# Mutating a nanobody against Bacillus RNA polymerase

Target, RNA polymerase from Bacillus (possibly a single domain): MLMIFNSEEDLIIAMKKHDQDALKEVIDQYGKLILYIIHKSLSTPIEKQYVDDCYNDVFTVIWFNIDQFDNVKSGIIAAFYRYHV

Starting nanobody: EVQLLESGGGEVQPGGSLRLSCAASGFTVSFSSMSWYRQAPGKQREWVSVISSRGRIMYAESVKGRFTISRDNAKNTLYLQMSSLRAEDTAVYYCVRLVFSLGAGGGGGEEYWGQGTLVTVKP

Predicted complex (target, then binder):
């Protein structure tokens, strides 16, 4: 039986420990939103071929920089900002 | 079938240099997030460096300025150039492929690990 995360605080703590169940929860909660944002940014037929690469890049930044953030949403925002900066 | 084969480990004096290689098959290195981890005797595995599919590079603080991650797309190979080696760098080094996908594609964050190559920094 898997433990569910009861709060954003519990989720960010587990993400900072690189808990694989926390990563799955973040992807379940935010993965579709992240893809939506990527698709809005990569809207032309040529740009759409890079969607999977961008998704992977965003989550790589989140995963290895999560220590710098107080919540998952802030980490996601920063990953997109660094992508576009 | 995904396979990762590390090489280039060995014994080196303090201050020395080594280049680790990771030959990959079953996927394209430049389309994946590729990383190096290490595990020293009696310690937990720790992240060393990562290069994202889009070429973003990050290092653990303990190796910044001394280690360089790179890849060669023609050879489908990941590298770790290590310099100014110290005793605390002694560890088994692992090449790791990271895949982040929605659940429909095989789960959230999958890690594919090589067998490791030993680096020993002698006094």
């Amino acid at each position: 039986m898997l433990m569910i995360f009861n709060s954003e605080e519990d989720l960010i703590i587990a993400m900072k420990k690189h808990d694989q169940d926390a990563l799955k929860e973040v992807i379940d909660q935010y993965g579709k939103l992240i893809l939506y944002i990527i698709h809005k940014s990569l809207s032309t037929p040529i740009e759409k071929q890079y969607v999977d690469d961008c998704y992977n890049d965003v989550f790589t930044v989140i995963w290895f920089n999560i220590d710098q953030f107080d919540n998952v949403k802030s980490g996601i925002i920063a990953a997109f900002y660094r992508y576009h900066v | 079938e995904v396979q990762l084969l590390e090489s280039g480990g060995g014994e080196v004096q303090p201050g020395g240099s080594l280049r680790l290689s990771c030959a990959a098959s079953g996927f394209t290195v430049s389309f994946s997030s590729m990383s190096w981890y290490r595990q020293a005797p009696g310690k937990q595995r720790e992240w060393v460096s990562v290069i994202s599919s889009r070429g973003r590079i990050m290092y653990a603080e303990s190796v910044k300025g001394r280690f360089t991650i790179s890849r060669d797309n023609a050879k489908n190979t990941l590298y770790l150039q290590m310099s100014s080696l110290r005793a605390e760098d002694t560890a088994v080094y692992y090449c790791v492929r990271l895949v982040f996908s929605l659940g429909a594609g095989g789960g959230g964050g999958e890690e594919y690990w090589g067998q490791g190559t030993l680096v020993t920094v002698k006094p």

All structures and outcomes here are computed predictions, and none has been measured in the lab.

## Phe100Asn + Gly109Ile

Phe100Asn + Gly109Ile is a far poorer predicted binder than the starting design, our initial template (the best design so far). In the nanobody's CDR3 loop, Phe100 nestles among target Leu23, Phe59, Thr60 and Trp63, while Gly109 only grazes the surface. The mutant has no reliable modelled pose. Putting a small polar amide into that greasy patch is a likely cause, though the two mutations cannot be separated.

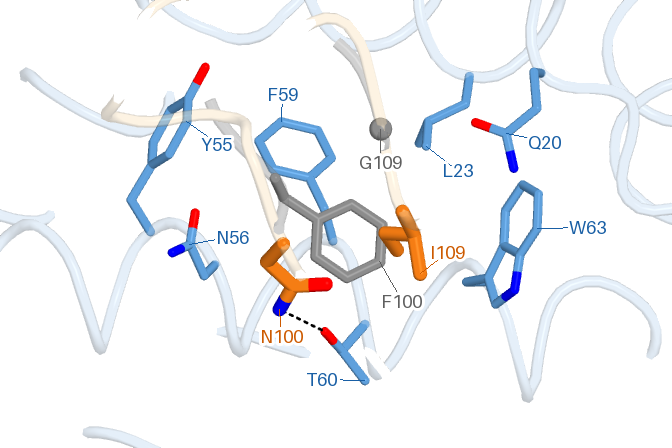
Phe100Asn + Gly109Ile near target Leu23, Phe59 and Trp63, with old side chains gray, new ones orange and target residues blue. Only one of the repeated predictions is pictured each time, with dashes for its possible hydrogen bonds; the text goes by what most predictions agree on, which may be fewer bonds.

## Val50Ile + Phe100Tyr

Val50Ile + Phe100Tyr is predicted to destabilize the complex severely. Val50, in CDR2, rests against target Thr60 and Phe64, but the mutant cannot be placed with confidence. Isoleucine may crowd that spot, or tyrosine's hydroxyl may be unwelcome in the hydrophobic patch around binder position 100.

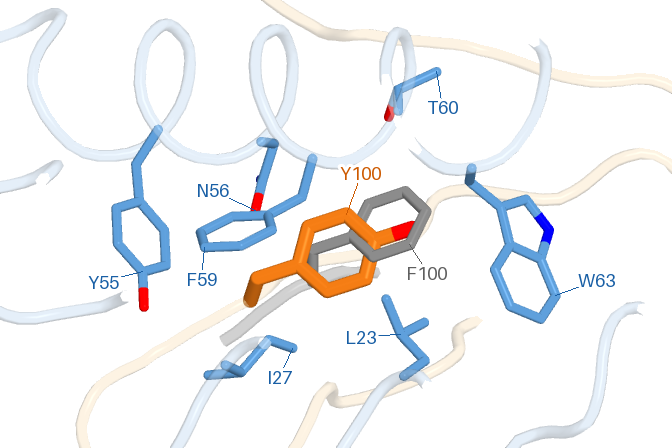
Phe100Tyr beside target Leu23, Phe59, Thr60 and Trp63.

## Leu102Phe

Leu102Phe is predicted to be harmless, with no advantage over the template. The CDR3 leucine touches target Gly31, Leu35 and Tyr55; phenylalanine keeps those partners and also reaches Lys32. There seems to be room for a ring, but the template stays as it is.

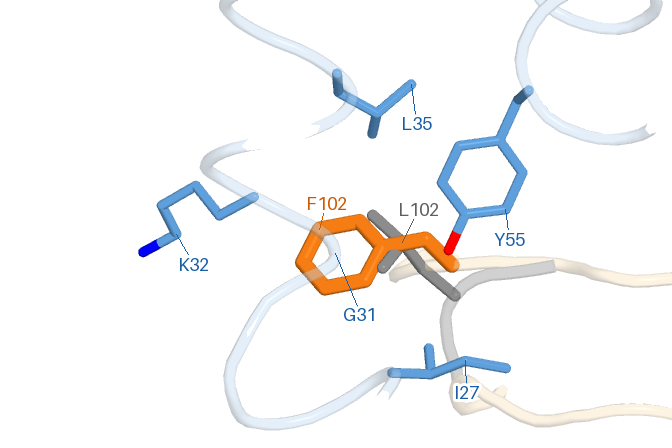
Leu102Phe with target Gly31, Lys32, Leu35 and Tyr55.

## Phe100Leu + Gly108Ala

Phe100Leu + Gly108Ala leaves predicted affinity about the same and is not kept. Leu100 holds on to target Phe59 and Thr60, gives up Leu23 and Trp63, and adds contact with Asn56 and a backbone hydrogen bond to Tyr55. Ala108, also in CDR3, meets target Ile27, and binder Ser53 gains hydrogen bonds. A nonaromatic hydrophobe can apparently serve at position 100, at least in this combination.

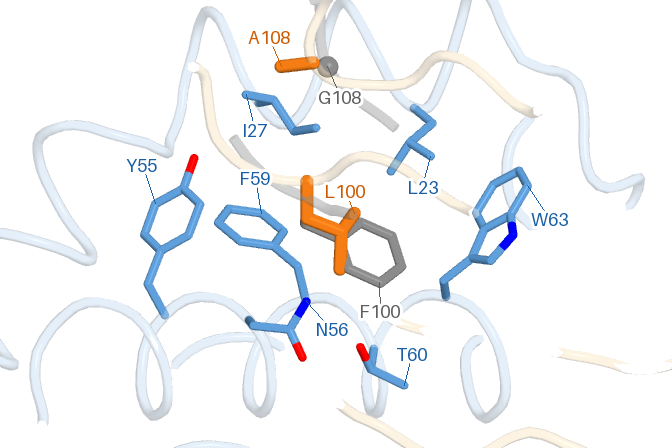
Phe100Leu + Gly108Ala near target Ile27, Tyr55, Phe59 and Thr60.

## Phe100Gln + Leu102Met

Phe100Gln + Leu102Met is far inferior by the score. The template's CDR3 packing against target Phe59, Trp63 and Leu35 gives way to an uncertain pose. Glutamine, like asparagine, ends in a polar amide, which again suggests that position 100 needs hydrophobicity, although methionine may contribute.

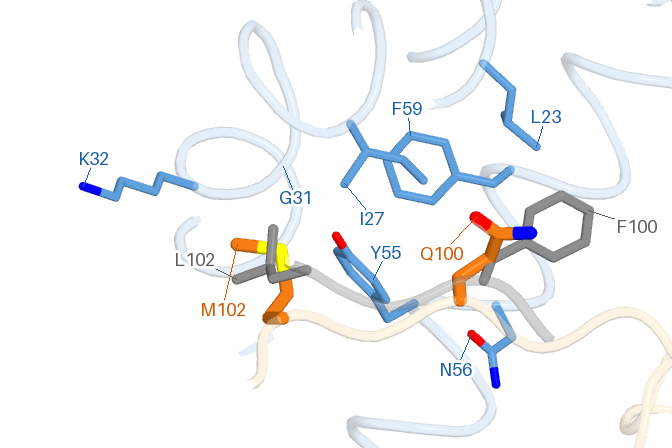
Phe100Gln + Leu102Met among target Leu23, Gly31, Tyr55 and Phe59.

## Ser101Thr + Leu102Tyr

With Ser101Thr + Leu102Tyr, predicted affinity increases, and this mutant becomes the template. Ser101 only brushes target Ile27 and Tyr55, whereas Thr101 hydrogen-bonds to Tyr55 through its backbone. Tyr102 retains target Leu35 and Tyr55 but leaves Gly31, and binder Phe100 now touches Tyr55 too. The pair may settle CDR3 more snugly around that target ring.

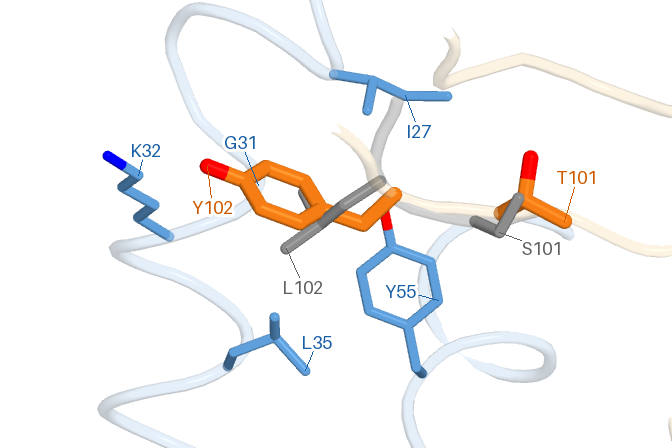
Ser101Thr + Leu102Tyr beside target Ile27, Leu35 and Tyr55.

## Ala104Val

Ala104Val is level with the new template by the score and is not adopted. Neither side chain at this CDR3 position makes lasting contact with the target, so the added carbons presumably have nothing to bury themselves against.

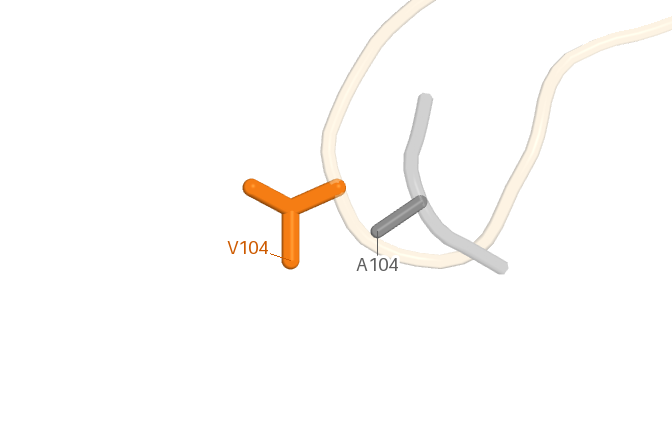
Ala104Val, with no target residue near enough to draw.

## Ser33Asp

Ser33Asp is predicted to be very harmful. Ser33, in CDR1, sits against target Thr60 and hydrogen-bonds to it; with aspartate, no dependable binding pose emerges. A larger, negatively charged group probably fits badly in this close space, especially with target Asp57 nearby.

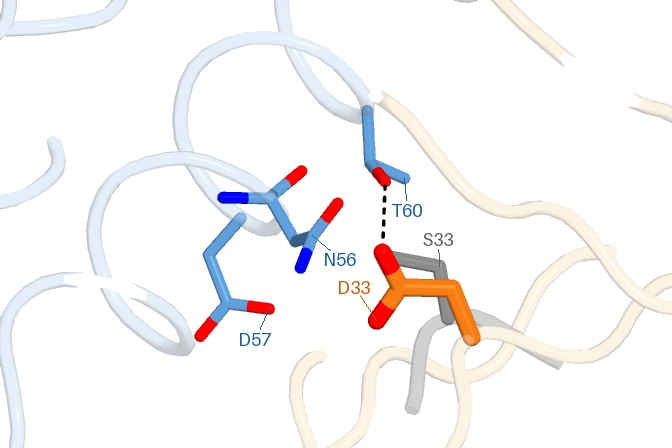
Ser33Asp facing target Asn56, Asp57 and Thr60.

## Arg56Gln

Arg56Gln makes little difference to predicted affinity, so arginine stays. This CDR2 residue forms a salt bridge with target Asp57, leans on Val61 and hydrogen-bonds to the Ala79 backbone. Glutamine hardly reaches the target. However, binder Ser53 and Arg54 pick up hydrogen bonds to Asp57 as Ser52 loses its own, a rearrangement that may compensate.

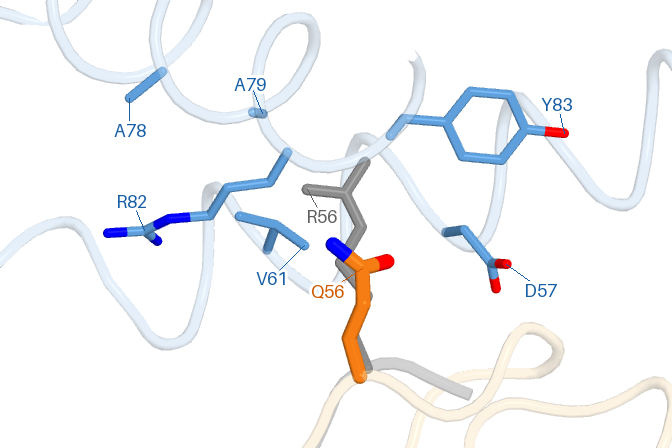
Arg56Gln near target Asp57, Val61, Ala79 and Arg82.

## Val50Ser

Predicted affinity decreases sharply with Val50Ser. Valine lies against target Thr60 and Phe64, while serine touches only Phe64. Beyond the lost contact, a likely cost is trading nonpolar surface for a hydroxyl beside an aromatic ring, where it is poorly compensated for leaving water.

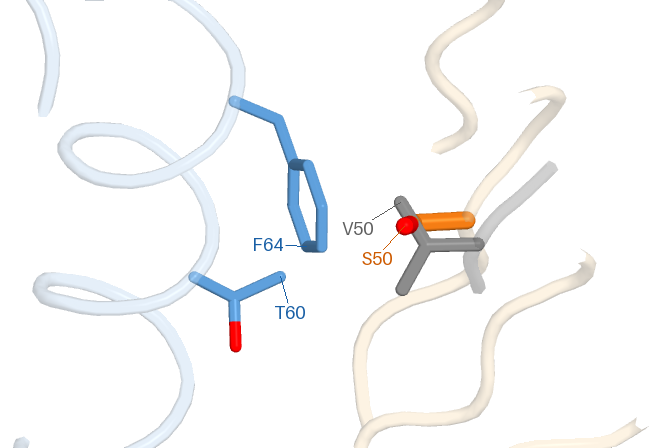
Val50Ser next to target Thr60 and Phe64.

## Phe31Thr + Ser53Asn

Phe31Thr + Ser53Asn is a better predicted binder and takes over as the template. In CDR2, Ser53 hydrogen-bonds to the backbone of target Asp53. Asparagine keeps that bond, adds another to the Asp57 backbone and lies against Asn56 and Asp57. In CDR1, Thr31 loses phenylalanine's faint touch on target Asp53.

Elsewhere, binder Tyr37 bonds to target His18 and binder Arg54 forms a salt bridge with Asp57, while some CDR2 packing slips, including Val50 against target Thr60. Asparagine's longer reach is a plausible explanation, but neither mutation is tested alone.

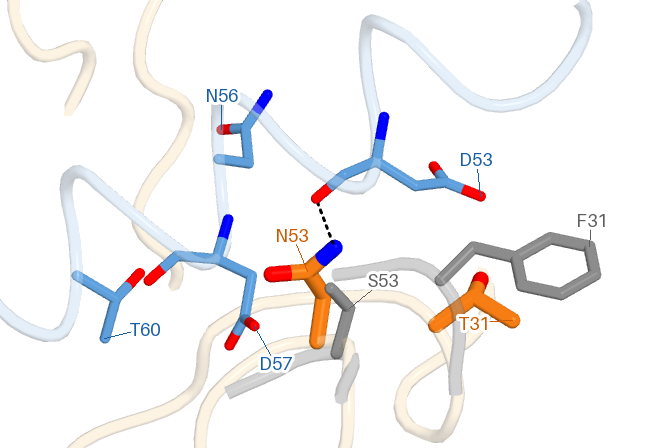
Phe31Thr + Ser53Asn with target Asp53, Asn56 and Asp57.

## Arg54Trp + Gly108Tyr

Arg54Trp + Gly108Tyr is predicted to be neutral and is left behind. Trp54 exchanges the salt bridge with target Asp57 for a backbone hydrogen bond and broader packing that takes in target Cys54 and Tyr83. Tyr108 merely skims target Ile27. The extra packing may offset the lost charge pairing.

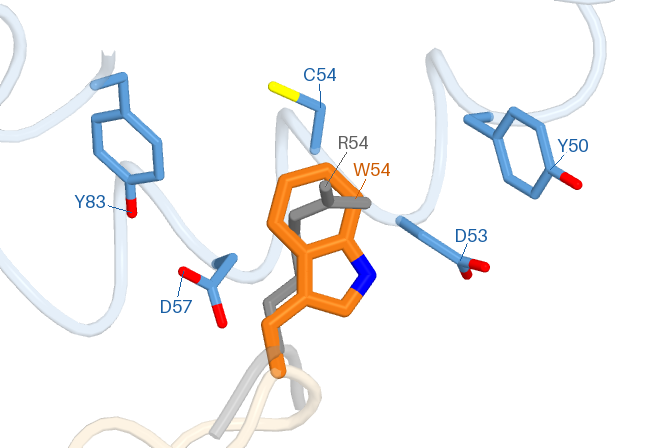
Arg54Trp among target Asp53, Cys54, Asp57 and Tyr83.

## Tyr102Met + Gly109Thr

Tyr102Met + Gly109Thr roughly ties by the score, leaving the template unchanged. Methionine preserves contact with target Leu35 and Tyr55 but loses tyrosine's hydrogen bond to Asp52. Thr109 rests on target Leu23, which glycine scarcely reaches. Gains and losses may cancel, or both mutations may matter little.

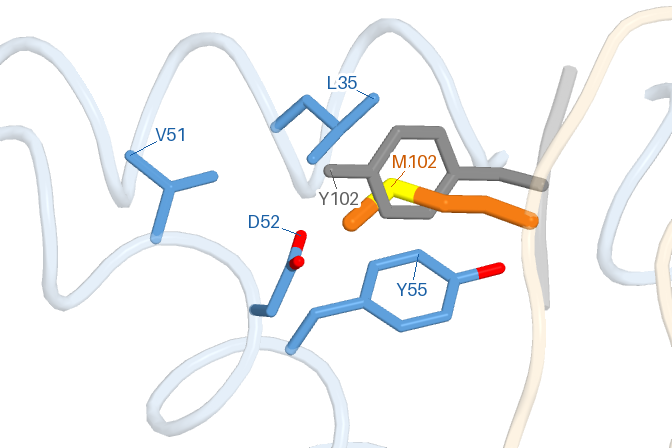
Tyr102Met beside target Leu35, Asp52 and Tyr55.

## Gly109Val

Gly109Val is predicted to stabilize the complex and is carried into the template. Valine supplies a nonpolar side chain against target Leu23, where glycine has none. Binder Ser33 and Asn53 gain hydrogen bonds to target Asn56, although polar links to target His18, Gln20 and Asp57 are lost.

This mutation earns the credit alone, probably by covering hydrophobic surface. Threonine reaches the same leucine but is more polar, and any benefit from isoleucine could have been masked by Phe100Asn.

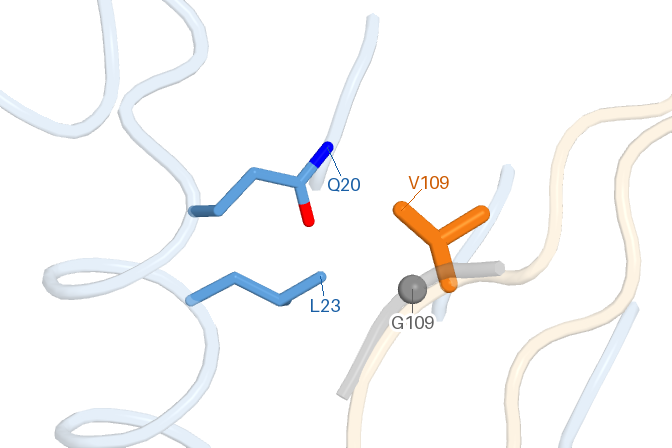
Gly109Val near target Gln20 and Leu23.

## Leu98Gln + Val99Thr

Leu98Gln + Val99Thr is a comparable predicted binder and is not retained. At the start of CDR3, Gln98 contacts target Phe64 as leucine does, and binder Ser35 joins in. Position 99 remains only loosely near target Asn56. With the contacts preserved, these positions seem to tolerate more polarity.

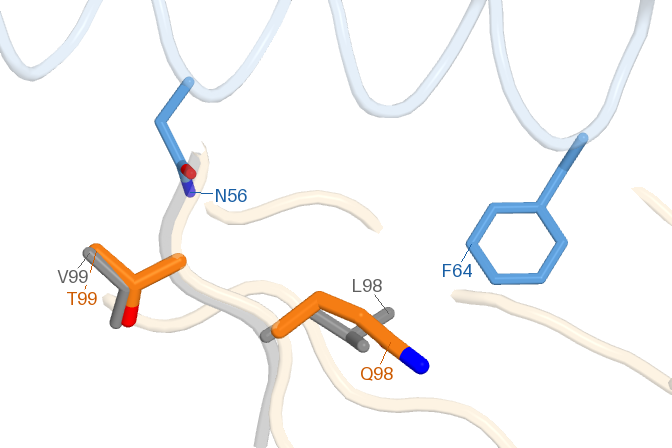
Leu98Gln + Val99Thr with target Asn56 and Phe64.

## Met58Val + Val99Asn

Met58Val + Val99Asn is predicted to be harmless but does not displace the template. Met58, in CDR2, stretches across target Thr60, Val61, Phe64 and Asn65; the shorter valine keeps only Phe64. Binder Val50 regains target Thr60, perhaps making up some of the difference. Asn99, like valine, hardly engages target Asn56.

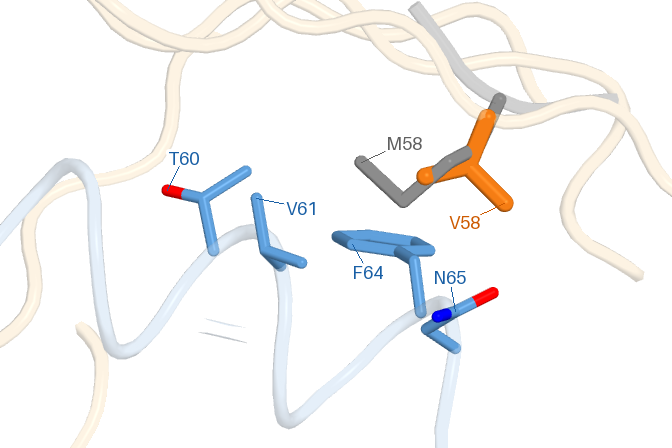
Met58Val beside target Thr60, Val61, Phe64 and Asn65.

## Ser52His + Arg54His

Ser52His + Arg54His is a much poorer predicted binder. His52 still hydrogen-bonds to target Asp57, but its packing shifts from Asp57 toward Val61. His54 lacks arginine's salt bridge to target Asp53 and hydrogen bond to Tyr83. Binder Ser33 and Asn53 also lose hydrogen bonds. Since tryptophan is tolerated at position 54 in an earlier mutant, crowding at position 52 is a reasonable suspect, though unproven.

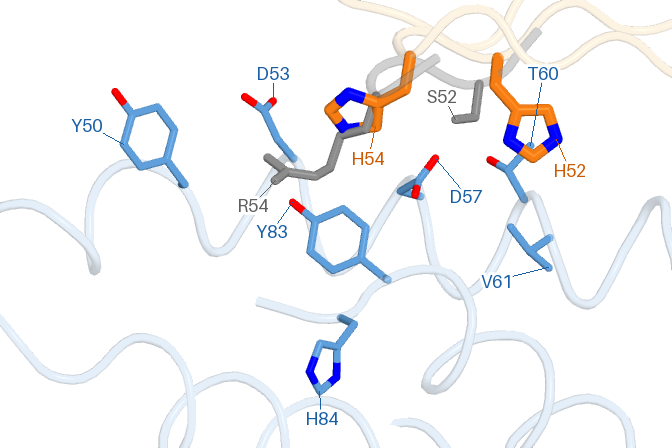
Ser52His + Arg54His near target Asp53, Asp57, Val61 and Tyr83.

## The overall best design

The best design carries Phe31Thr + Ser53Asn + Ser101Thr + Leu102Tyr + Gly109Val. It is far superior to the start by the score, and its interface is modelled with confidence.

Its sequence: EVQLLESGGGEVQPGGSLRLSCAASGFTVSTSSMSWYRQAPGKQREWVSVISNRGRIMYAESVKGRFTISRDNAKNTLYLQMSSLRAEDTAVYYCVRLVFTYGAGGGGVEEYWGQGTLVTVKP

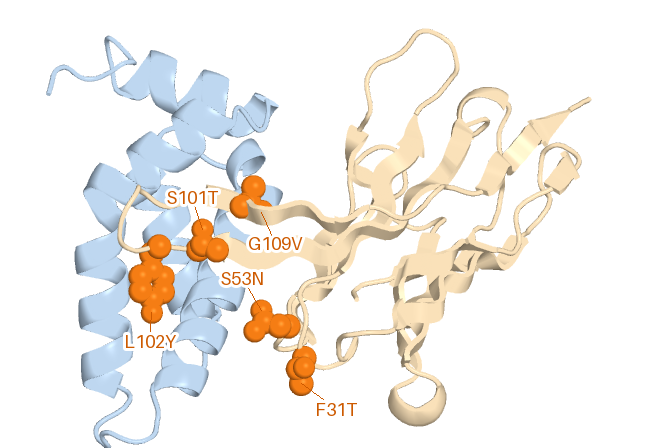
The final complex, with the target pale blue, the nanobody pale orange and side chains that differ from the start as orange spheres.

## What this target wants from a binder

The predictions favor hydrophobic cover on the target's helices. Binder position 100 suits phenylalanine, or possibly leucine, against target Phe59 and Thr60, and valine at 109 covers target Leu23. Binder Val50 joins framework Tyr37 and Trp47 around target Phe64. Binder Thr101 and Tyr102 are favored as a pair beside target Tyr55, though position 102 accepts several large, mostly nonpolar side chains.

Along target Asp53, Asn56, Asp57 and Thr60, the predictions favor compact, neutral hydrogen-bonding residues: serine at binder positions 33 and 52, and asparagine at 53, tested together with Thr31. Binder positions 54, 56, 58, 98, 99, 104 and 108 appear more forgiving.

The clearest things to avoid are aspartate at 33 and serine at 50. On the less direct evidence of paired mutations, the predictions also disfavor polar groups at 100 and added bulk at 52.